# Fitting a minibinder to GrpE

The target was a GrpE protein from Flavobacteriaceae, or possibly one domain of it. GrpE is the nucleotide exchange factor of the bacterial chaperone DnaK. The binding site spanned an acidic stretch of helix, strands bearing aromatic and aliphatic side chains, and a largely polar loop.

Target sequence: MKEILNQLYEIEQKSIKNEITLFDRNLKRLFHEIEEQGFFIKNPIGEKFSELRTDIDATLMKDLGPKSKITKVLKPIIYKKEGTEVIIIQRGVAIVE

The starting binder, 86 residues long: SRRRRRERLLREAIREYRRLRRAVRRGEISAPSGQGPLLVYLRFLHREAGSDFKEILRRLLRVVRREEGEAAVREIRRALRELLAQ

Folding the sequences together gives this model.
């Protein structure tokens, strides 16, 4: 399941990067359907980073400081609602600067 | 009944909030990372609760204010507004 969600995320990101709008309705429906099944995909680009975060697996390009931010996301954070709980089933993979 | 369902959804939301807060206190997730699952939970709750969501959220945030303070409430409201917008 995670591999399917990662591919969906990748298609969306490539569409955004290349300004491709042809598949916008299909992508919107796909994301809706995965949410109906209890999954949520988060792109943490631009968020602050610290060593205290447990939801990101980071490569540090500089020493950490108060302005350290996620500048590139290789894999998104994936959440799943299981019953009454939301858990992280995939940590994001990111570059921090 | 709708009333019973609303109270169940509120009980479940409080339970999830407290579970996540305990996980943060145990070091199982960091305080910054603890917001993520709660916000995602509230996004799912927004879809499930329909017109009851505002009342459930208001009552949940009273618990958050009592247990963590006003700053926590303001942060949740700000982040949730962004998450629920497209």
């Amino acid at each position: 399941m995670k591999e399917i969600l990662n591919q969906l995320y990748e298609i969306e990101q490539k569409s955004i990067k290349n300004e491709i709008t042809l598949f916008d309705r299909n992508l919107k429906r796909l994301f809706h359907e995965i949410e109906e099944q209890g999954f949520f995909i988060k792109n943490p680009i631009g968020e602050k980073f610290s060593e205290l975060r447990t939801d990101i697996d980071a490569t540090l390009m500089k020493d950490l400081g108060p302005k350290s931010k996620i500048t590139k996301v290789l894999k998104p954070i994936i959440y799943k609602k299981e019953g009454t709980e939301v858990i992280i089933i995939q940590r994001g993979v990111a570059i921090v600067e | 009944s709708r009333r019973r369902r609303r109270e169940r959804l509120l009980r479940e939301a409080i339970r999830e909030y407290r579970r996540l807060r305990r996980a943060v206190r145990r070091g199982e997730i960091s305080a910054p990372s603890g917001q993520g699952p709660l916000l995602v939970y509230l996004r799912f709750l927004h879809r499930e609760a329909g017109s009851d969501f505002k009342e459930i959220l208001r009552r949940l945030l009273r618990v958050v204010r009592r247990e963590e303070g006003e700053a926590a409430v303001r942060e949740i409201r700000r982040a949730l507004r962004e998450l629920l917008a497209q």

The binder's helix 1 met target residues T84 to V86. Its helix 2 ran from the target's L52 to D55 loop, across I88, V86, Y79 and F40, to H32, E35 and E36, and its helix 4 also reached F40.

Every structure and binding change here reflects a model's assessment of each variant's interface, not a measurement. Mutations are always in the binder, and each mutant was built on and compared with the reference, the best design up to that point.

## Helix 2 and the loop before it

The first mutant was I29T/R43K/F44K. Loop residue I29 had only grazed target T54, R43 had paired with target E35 and leaned on F40, and F44 had rested against target E35, G38, F39, F40 and K81. The predicted effect was strongly negative, and the binder could not be placed with confidence. Trading a well-surrounded aromatic ring for a charged lysine was plausibly costly, though any of the three mutations could have contributed.

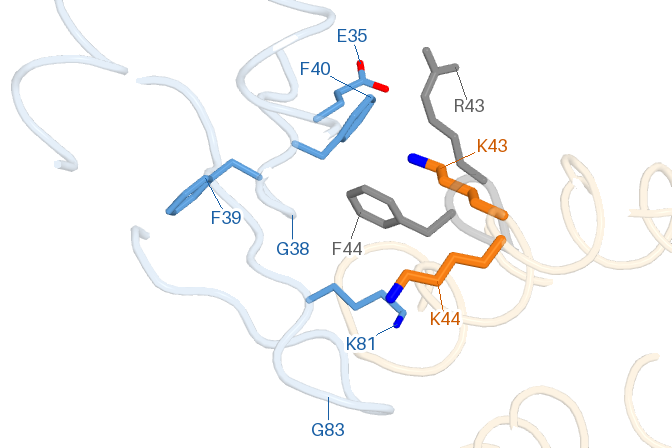
F44K and R43K overlaid on the reference pose near target E35, F40 and K81, with old side chains gray, new ones orange and target residues blue. Here and below, any dashes link polar atoms that lie close in one sampled model; the text follows the consensus of the predictions, so the two can differ.

I29N changed only that loop isoleucine, with its glancing contact to target T54. The result was a large negative predicted effect, with no reliable pose. So faint a contact does not explain the loss. A nonpolar side chain here may help hold the binder's own loop in shape.

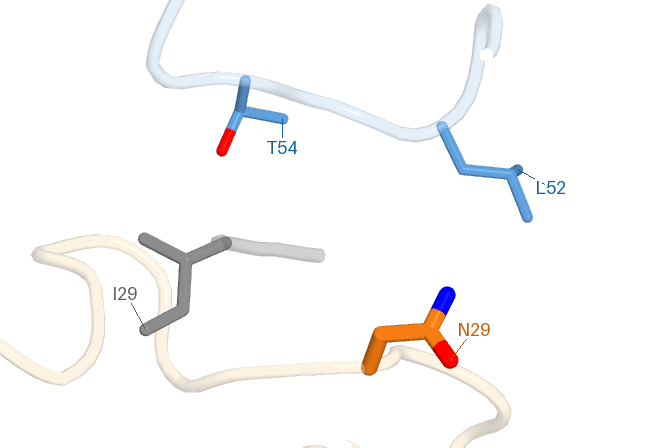
I29N overlaid on the reference pose beside target L52 and T54.

## Helix 1 and the target's V86 strand

E16Q/S33G/V40E touched three parts of the site. E16 had packed against target E85 and hydrogen-bonded to the backbone of V86, S33 had hydrogen-bonded to target T54 and D55, and V40 had sat on target F40, Y79 and V86. The predicted effect was heavily negative, leaving the binding mode uncertain. A carboxylate on a hydrophobic patch and the loss of the serine hydroxyl were both credible causes.

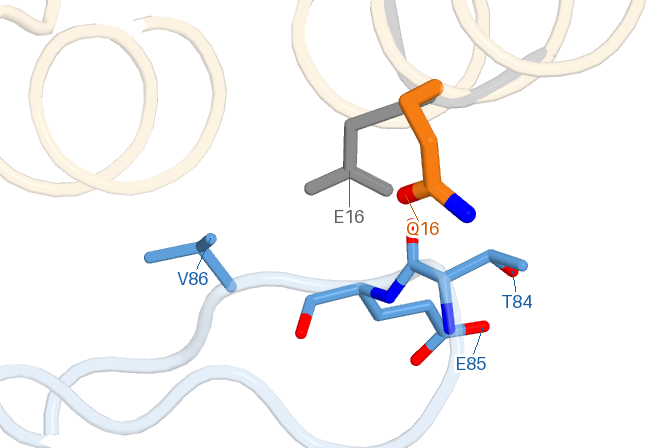
E16Q overlaid on the reference pose next to target T84, E85 and V86.

E16D shortened by one carbon the glutamate that reached the target's V86 backbone. The predicted effect was sharply negative, and no convincing complex emerged. Since aspartate kept the charge, the likely problem was reach: a backbone partner has little freedom to move toward a shorter side chain.

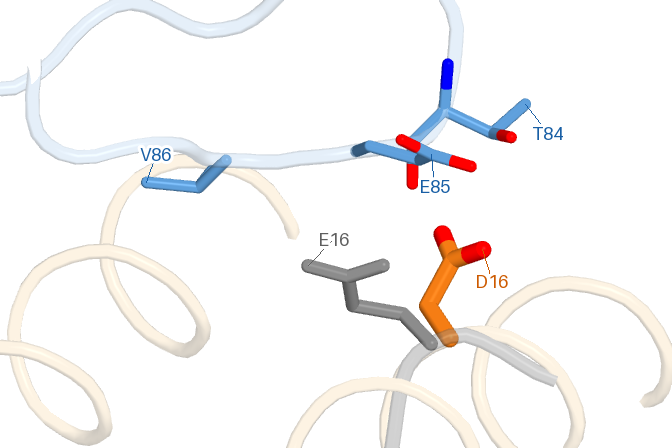
E16D overlaid on the reference pose, with target T84, E85 and V86.

E16K reversed the charge of the same residue, which lay against target E85. Its predicted effect was also strongly negative, again without a dependable pose. Lysine might have complemented E85, but it cannot accept a hydrogen bond from a backbone NH, the probable job of the glutamate.

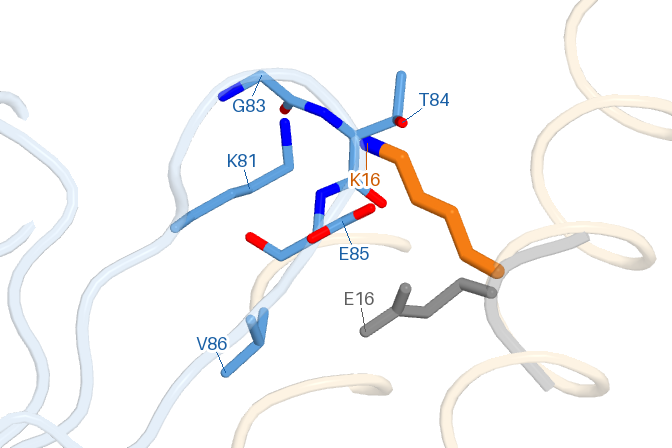
E16K overlaid on the reference pose among target K81, T84, E85 and V86.

## Helix 2 across the target's helix, sheet and loop

R43Y replaced the arginine that formed a salt bridge with target E35 and packed on F40. The predicted effect was positive, and this mutant became the reference. The tyrosine hydrogen-bonded to E35 and packed against both target residues. It probably suited a spot where an acid adjoins an aromatic ring, offering a hydroxyl to one and a rigid nonpolar face to the other.

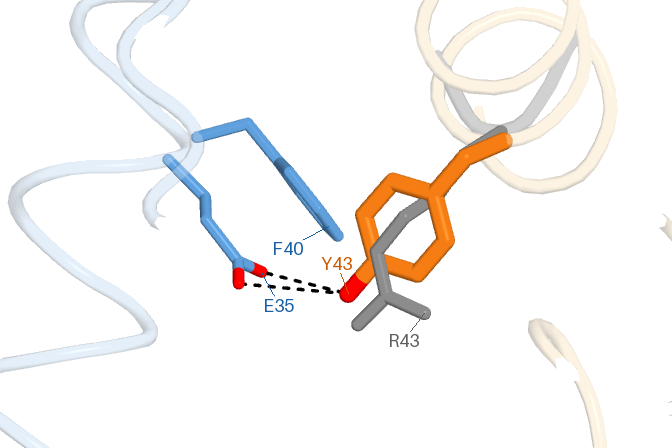
R43Y with target E35 and F40.

In E28D/I29M/G36K, all three original residues had been marginal contacts, E28 and I29 with target T54 and G36 with target Y79. The mutant had a negative predicted effect. D28 and M29 stayed peripheral, while K36 packed on target Y79 and formed a salt bridge with E47. It also came close to the target's positive R53, and binder P37 lost its contact with I88. Repulsion and poorer packing may have outweighed the new ion pair, although no mutation was isolated.

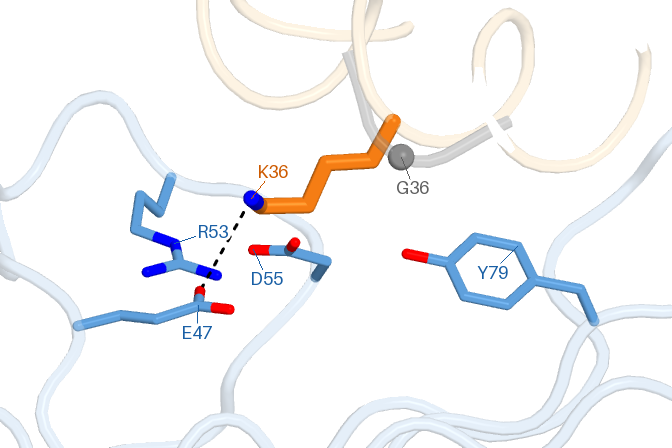
G36K amid target E47, R53, D55 and Y79.

S33A/P37I/E75R came next. In the current reference, S33 only brushed target R53, P37 packed on target Y79, V86 and I88, and E75 in helix 4 had no consistent partner. The predicted effect was negative by a wide margin, and the binder found no secure placement. Losing a hydroxyl beside the polar target loop could have mattered, but the reference contacts did not point to a cause.

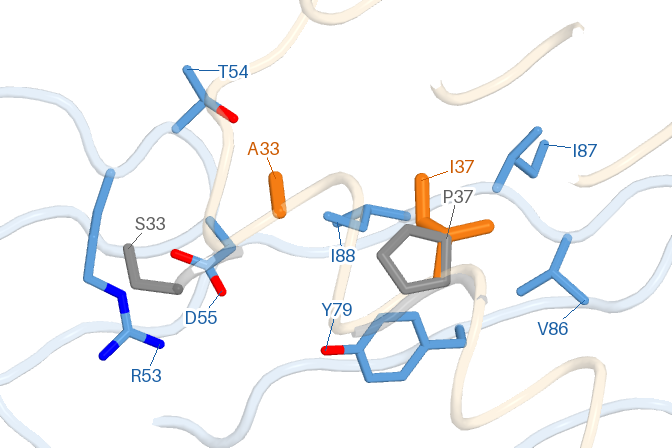
P37I and S33A overlaid on the reference pose near target D55, Y79, V86 and I88.

I29M/S30T/Y43E altered two residues that skimmed the target's L52 to T54 stretch, along with the tyrosine bonded to target E35. A strongly negative predicted effect followed, with the pose unresolved. Glutamate facing E35 was the most obvious chemical mismatch, though the loop mutations may have added to it.

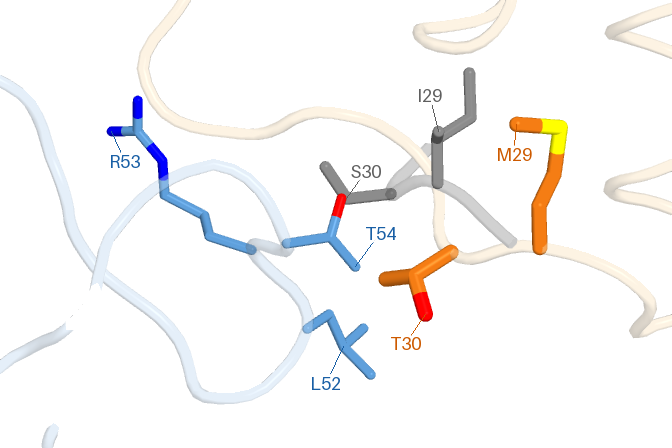
S30T and I29M overlaid on the reference pose beside target L52, R53 and T54.

P37D put an acid in place of the proline lying on target Y79, V86 and I88. The predicted effect was markedly negative, and no trustworthy complex was found. Aspartate would probably have had to shed water against this greasy patch with no compensating charge.

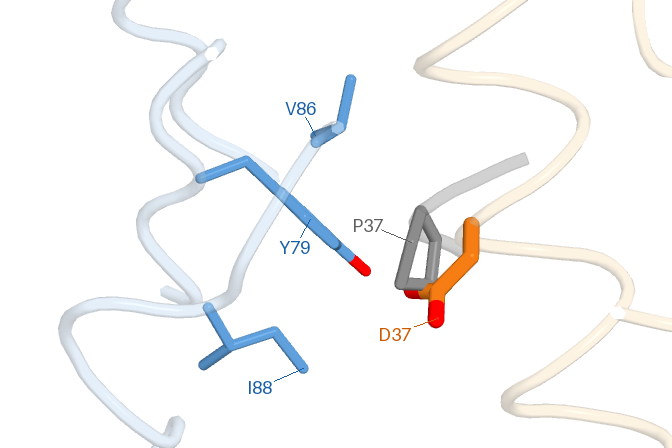
P37D over target Y79, V86 and I88.

A23M/S30D/P37I combined an alanine with no steady target contact, a serine at the fringe of target L52, R53 and T54, and the same proline on the hydrophobic patch. Here the predicted effect was positive, and all three mutations were carried into the new reference.

D30 packed on target L52 and R53 and hydrogen-bonded to both the side chain and backbone of T54, despite the like charge of D55 nearby. I37 kept the proline's three partners, and M23 made no lasting target contact. Binder S33 gained hydrogen bonds to target T54 and the D55 backbone, while binder Y41 lost its packing on K81 and T84. A better-anchored loop and a larger hydrophobe at 37 may both have helped, but the credit could not be divided. P37I had also been in S33A/P37I/E75R, so it was no guarantee of improvement.

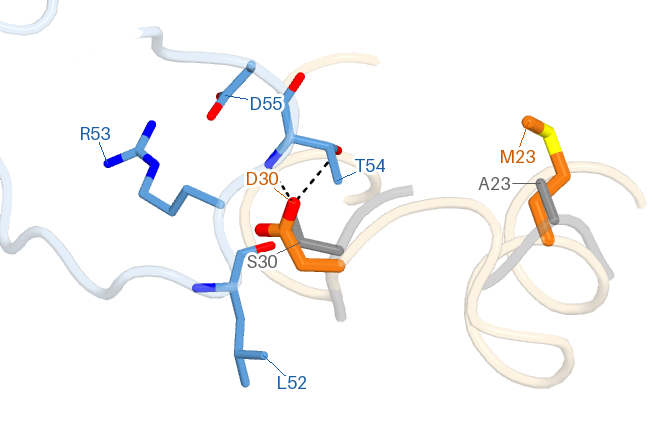
S30D and A23M, with target L52, R53, T54 and D55.

V40Y enlarged the valine nestled among target F40, Y79 and V86. The predicted effect was steeply negative. The tyrosine packed on target F40, K42 and Y79 but no longer on V86. Binder F44 and L83 both lost contact with target F40, binder R47 lost its hydrogen bond to H32, and binder E16 sat close to the like-charged E85. The ring seemed too bulky, wedging its neighbors off the surface.

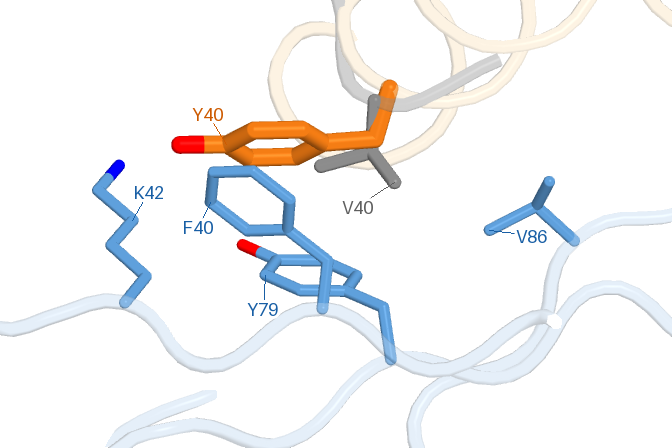
V40Y among target F40, K42, Y79 and V86.

## The polar contacts and the hydrophobic center

E16M swapped the glutamate bonded to the target's V86 backbone for a nonpolar side chain of similar length. This had a large negative predicted effect. The pose shifted, and methionine only skirted target T84 and V86. Binder R19 also lost its packing on E85 and its own bond to the V86 backbone. Length alone was apparently not enough, and E16 and R19 seemed to hold the strand as a pair.

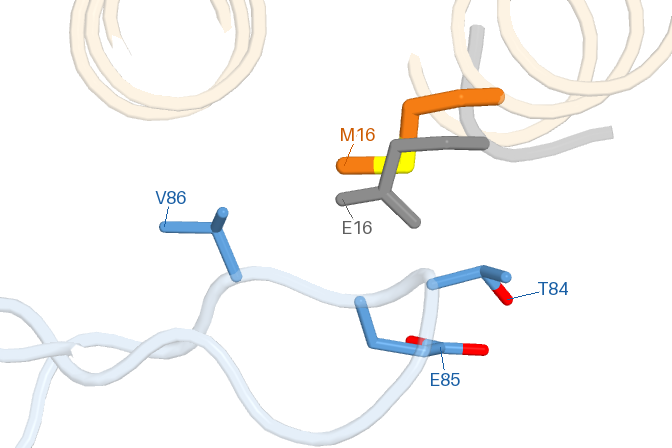
E16M beside target T84, E85 and V86.

E28D/S33V/R47A changed one peripheral residue near target T54 and two well-connected ones. S33 had hydrogen-bonded to target T54 and D55, and R47 had bonded to target H32 while forming salt bridges with E35 and E36. The predicted effect was severely negative, with no confident placement. Neither valine nor alanine could supply those side-chain bonds, so helix 2 probably lost a tether at each end.

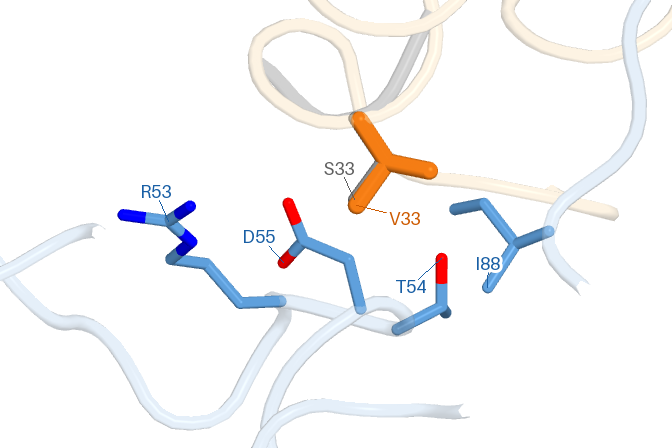
S33V overlaid on the reference pose near target R53, T54, D55 and I88.

Y43E, this time alone, replaced the ring that packed on target F40 and hydrogen-bonded to E35. The predicted effect was deeply negative, and the pose was undetermined. Both arginine and tyrosine could donate a hydrogen bond to E35, whereas glutamate would likely repel it and cover F40 poorly. This mutation could have sufficed to explain the earlier I29M/S30T/Y43E result.

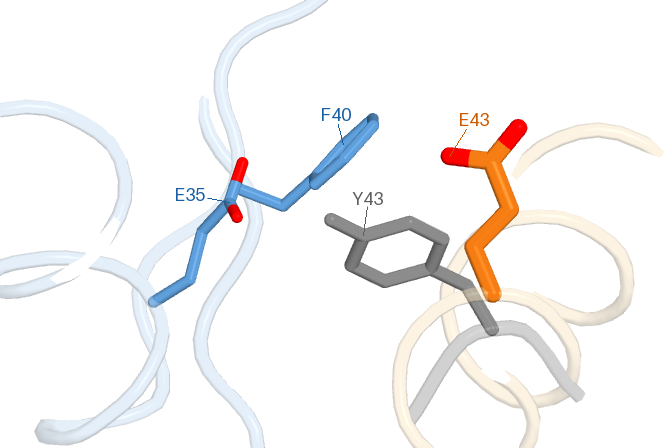
Y43E facing target E35 and F40.

S33F/I37D/Y41F altered the serine bonded to target T54 and D55, the isoleucine on target Y79, V86 and I88, and a tyrosine resting on target V86. The predicted effect came out strongly negative, with no clear binding mode. Aspartate at 37 had already fared badly alone, and phenylalanine at 33 would have given up the serine's hydrogen bonds. Little could be inferred about Y41F.

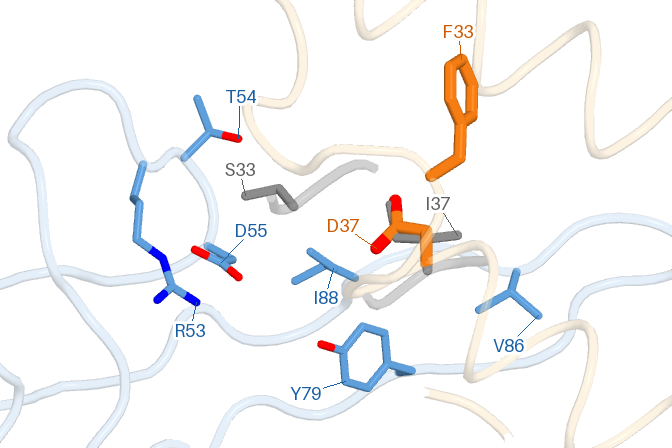
S33F and I37D overlaid on the reference pose near target T54, D55, Y79, V86 and I88.

E16V/G36L/V40I made three positions more hydrophobic. E16 had bonded to the target's V86 backbone, G36 had barely met target Y79, and V40 had packed on target F40, Y79 and V86. The predicted effect was far to the negative side, and the complex could not be modelled reliably. Removing the glutamate was a sufficient explanation, so any crowding from L36 or I40 remained conjecture.

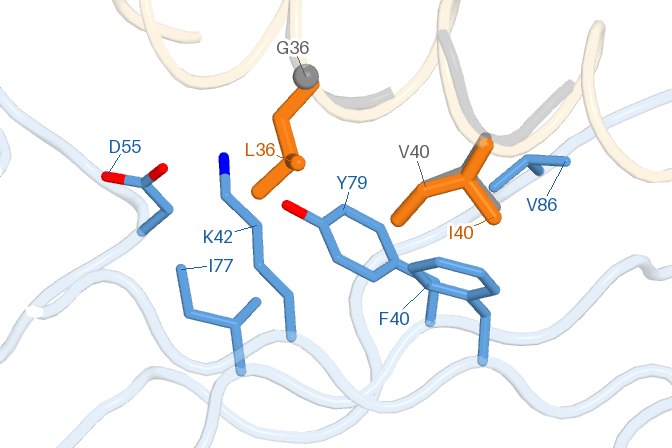
V40I and G36L overlaid on the reference pose near target F40, K42, Y79 and V86.

E28R/S33K/L83R added positive charge at the glutamate just touching target T54, the serine bonded to target T54 and D55, and the helix 4 leucine on target F40. Together they had a large negative predicted effect. R28 found no steady partner, and K33 packed on target T54, D55 and I88 without the serine's hydrogen bonds. R83 left F40 and paired with target E47, but also approached the positive K42. Binder E16 and R19 both lost their bonds to the V86 backbone, with E16 near the like-charged E85. One new salt bridge apparently could not repay these scattered losses.

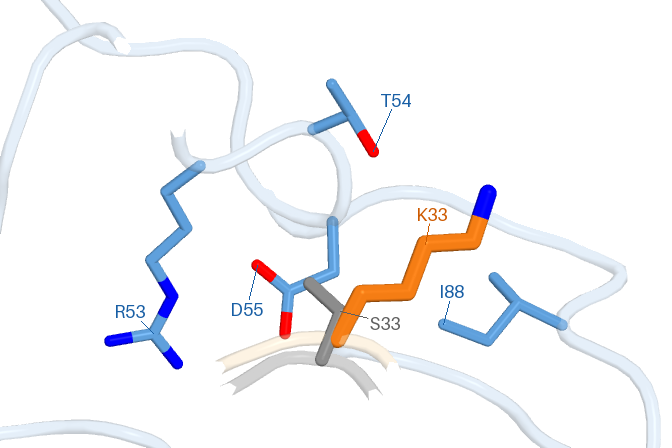
S33K against target R53, T54, D55 and I88.

E12D/E16M/R19Y reworked helix 1, where E12 had packed on target T84, E16 and R19 had both bonded to the V86 backbone, and R19 had formed a salt bridge with target E85. The predicted effect was strongly negative, and no credible pose remained. E16M had been damaging alone, and also losing the arginine probably left little to hold this strand.

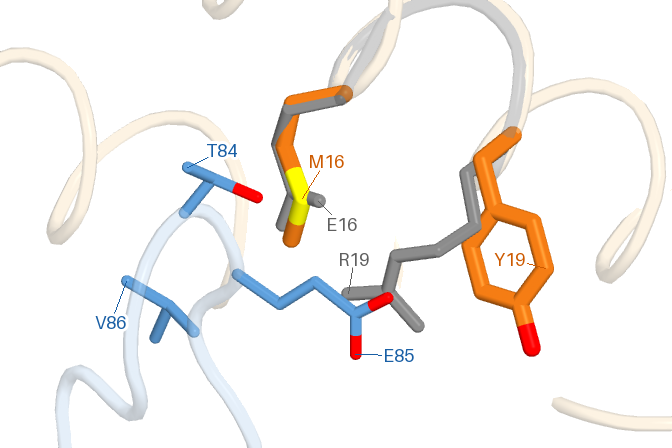
R19Y and E16M overlaid on the reference pose beside target T84, E85 and V86.

## What this GrpE surface wants

The best design overall carried A23M/S30D/P37I/R43Y. Its predicted interface was confident, and the combined predicted effect relative to the start was strongly positive.

Final sequence: SRRRRRERLLREAIREYRRLRRMVRRGEIDAPSGQGILLVYLYFLHREAGSDFKEILRRLLRVVRREEGEAAVREIRRALRELLAQ

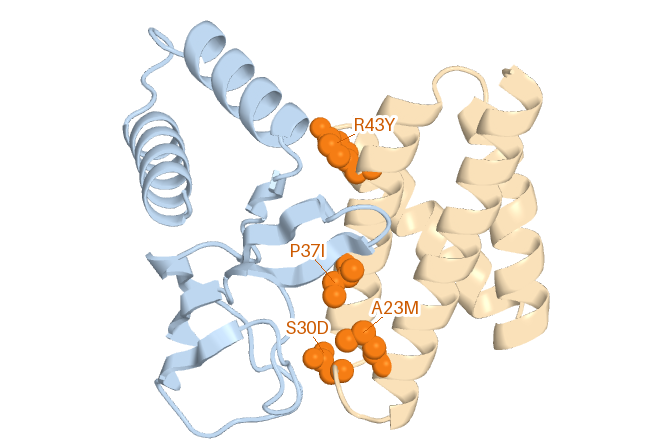
The final complex, with the target pale blue, the binder pale orange and side chains that differ from the start as orange spheres.

At the center, the predictions favored nonpolar side chains of the right size: isoleucine at binder position 37 and valine at 40, covering target F40, Y79, V86 and I88. Binder Y41, F44 and L83 extended this packing, though they were only changed alongside other residues. Toward the target's acidic helix, tyrosine was preferred at 43, with R47 engaging target H32, E35 and E36.

At the edges, the predictions favored precise hydrogen bonding. Binder E16, partnered by R19, held the target's V86 backbone, and no replacement matched glutamate's combination of reach and accepting ability. Binder D30 and S33 held the loop around target T54 and D55, and every mutant that replaced S33 fared much worse, though always with other mutations present.

The predictions argued against acids at binder positions 37 and 43, a bulky ring at 40, asparagine in place of I29, and new salt bridges that came with a nearby like charge and the loss of existing packing.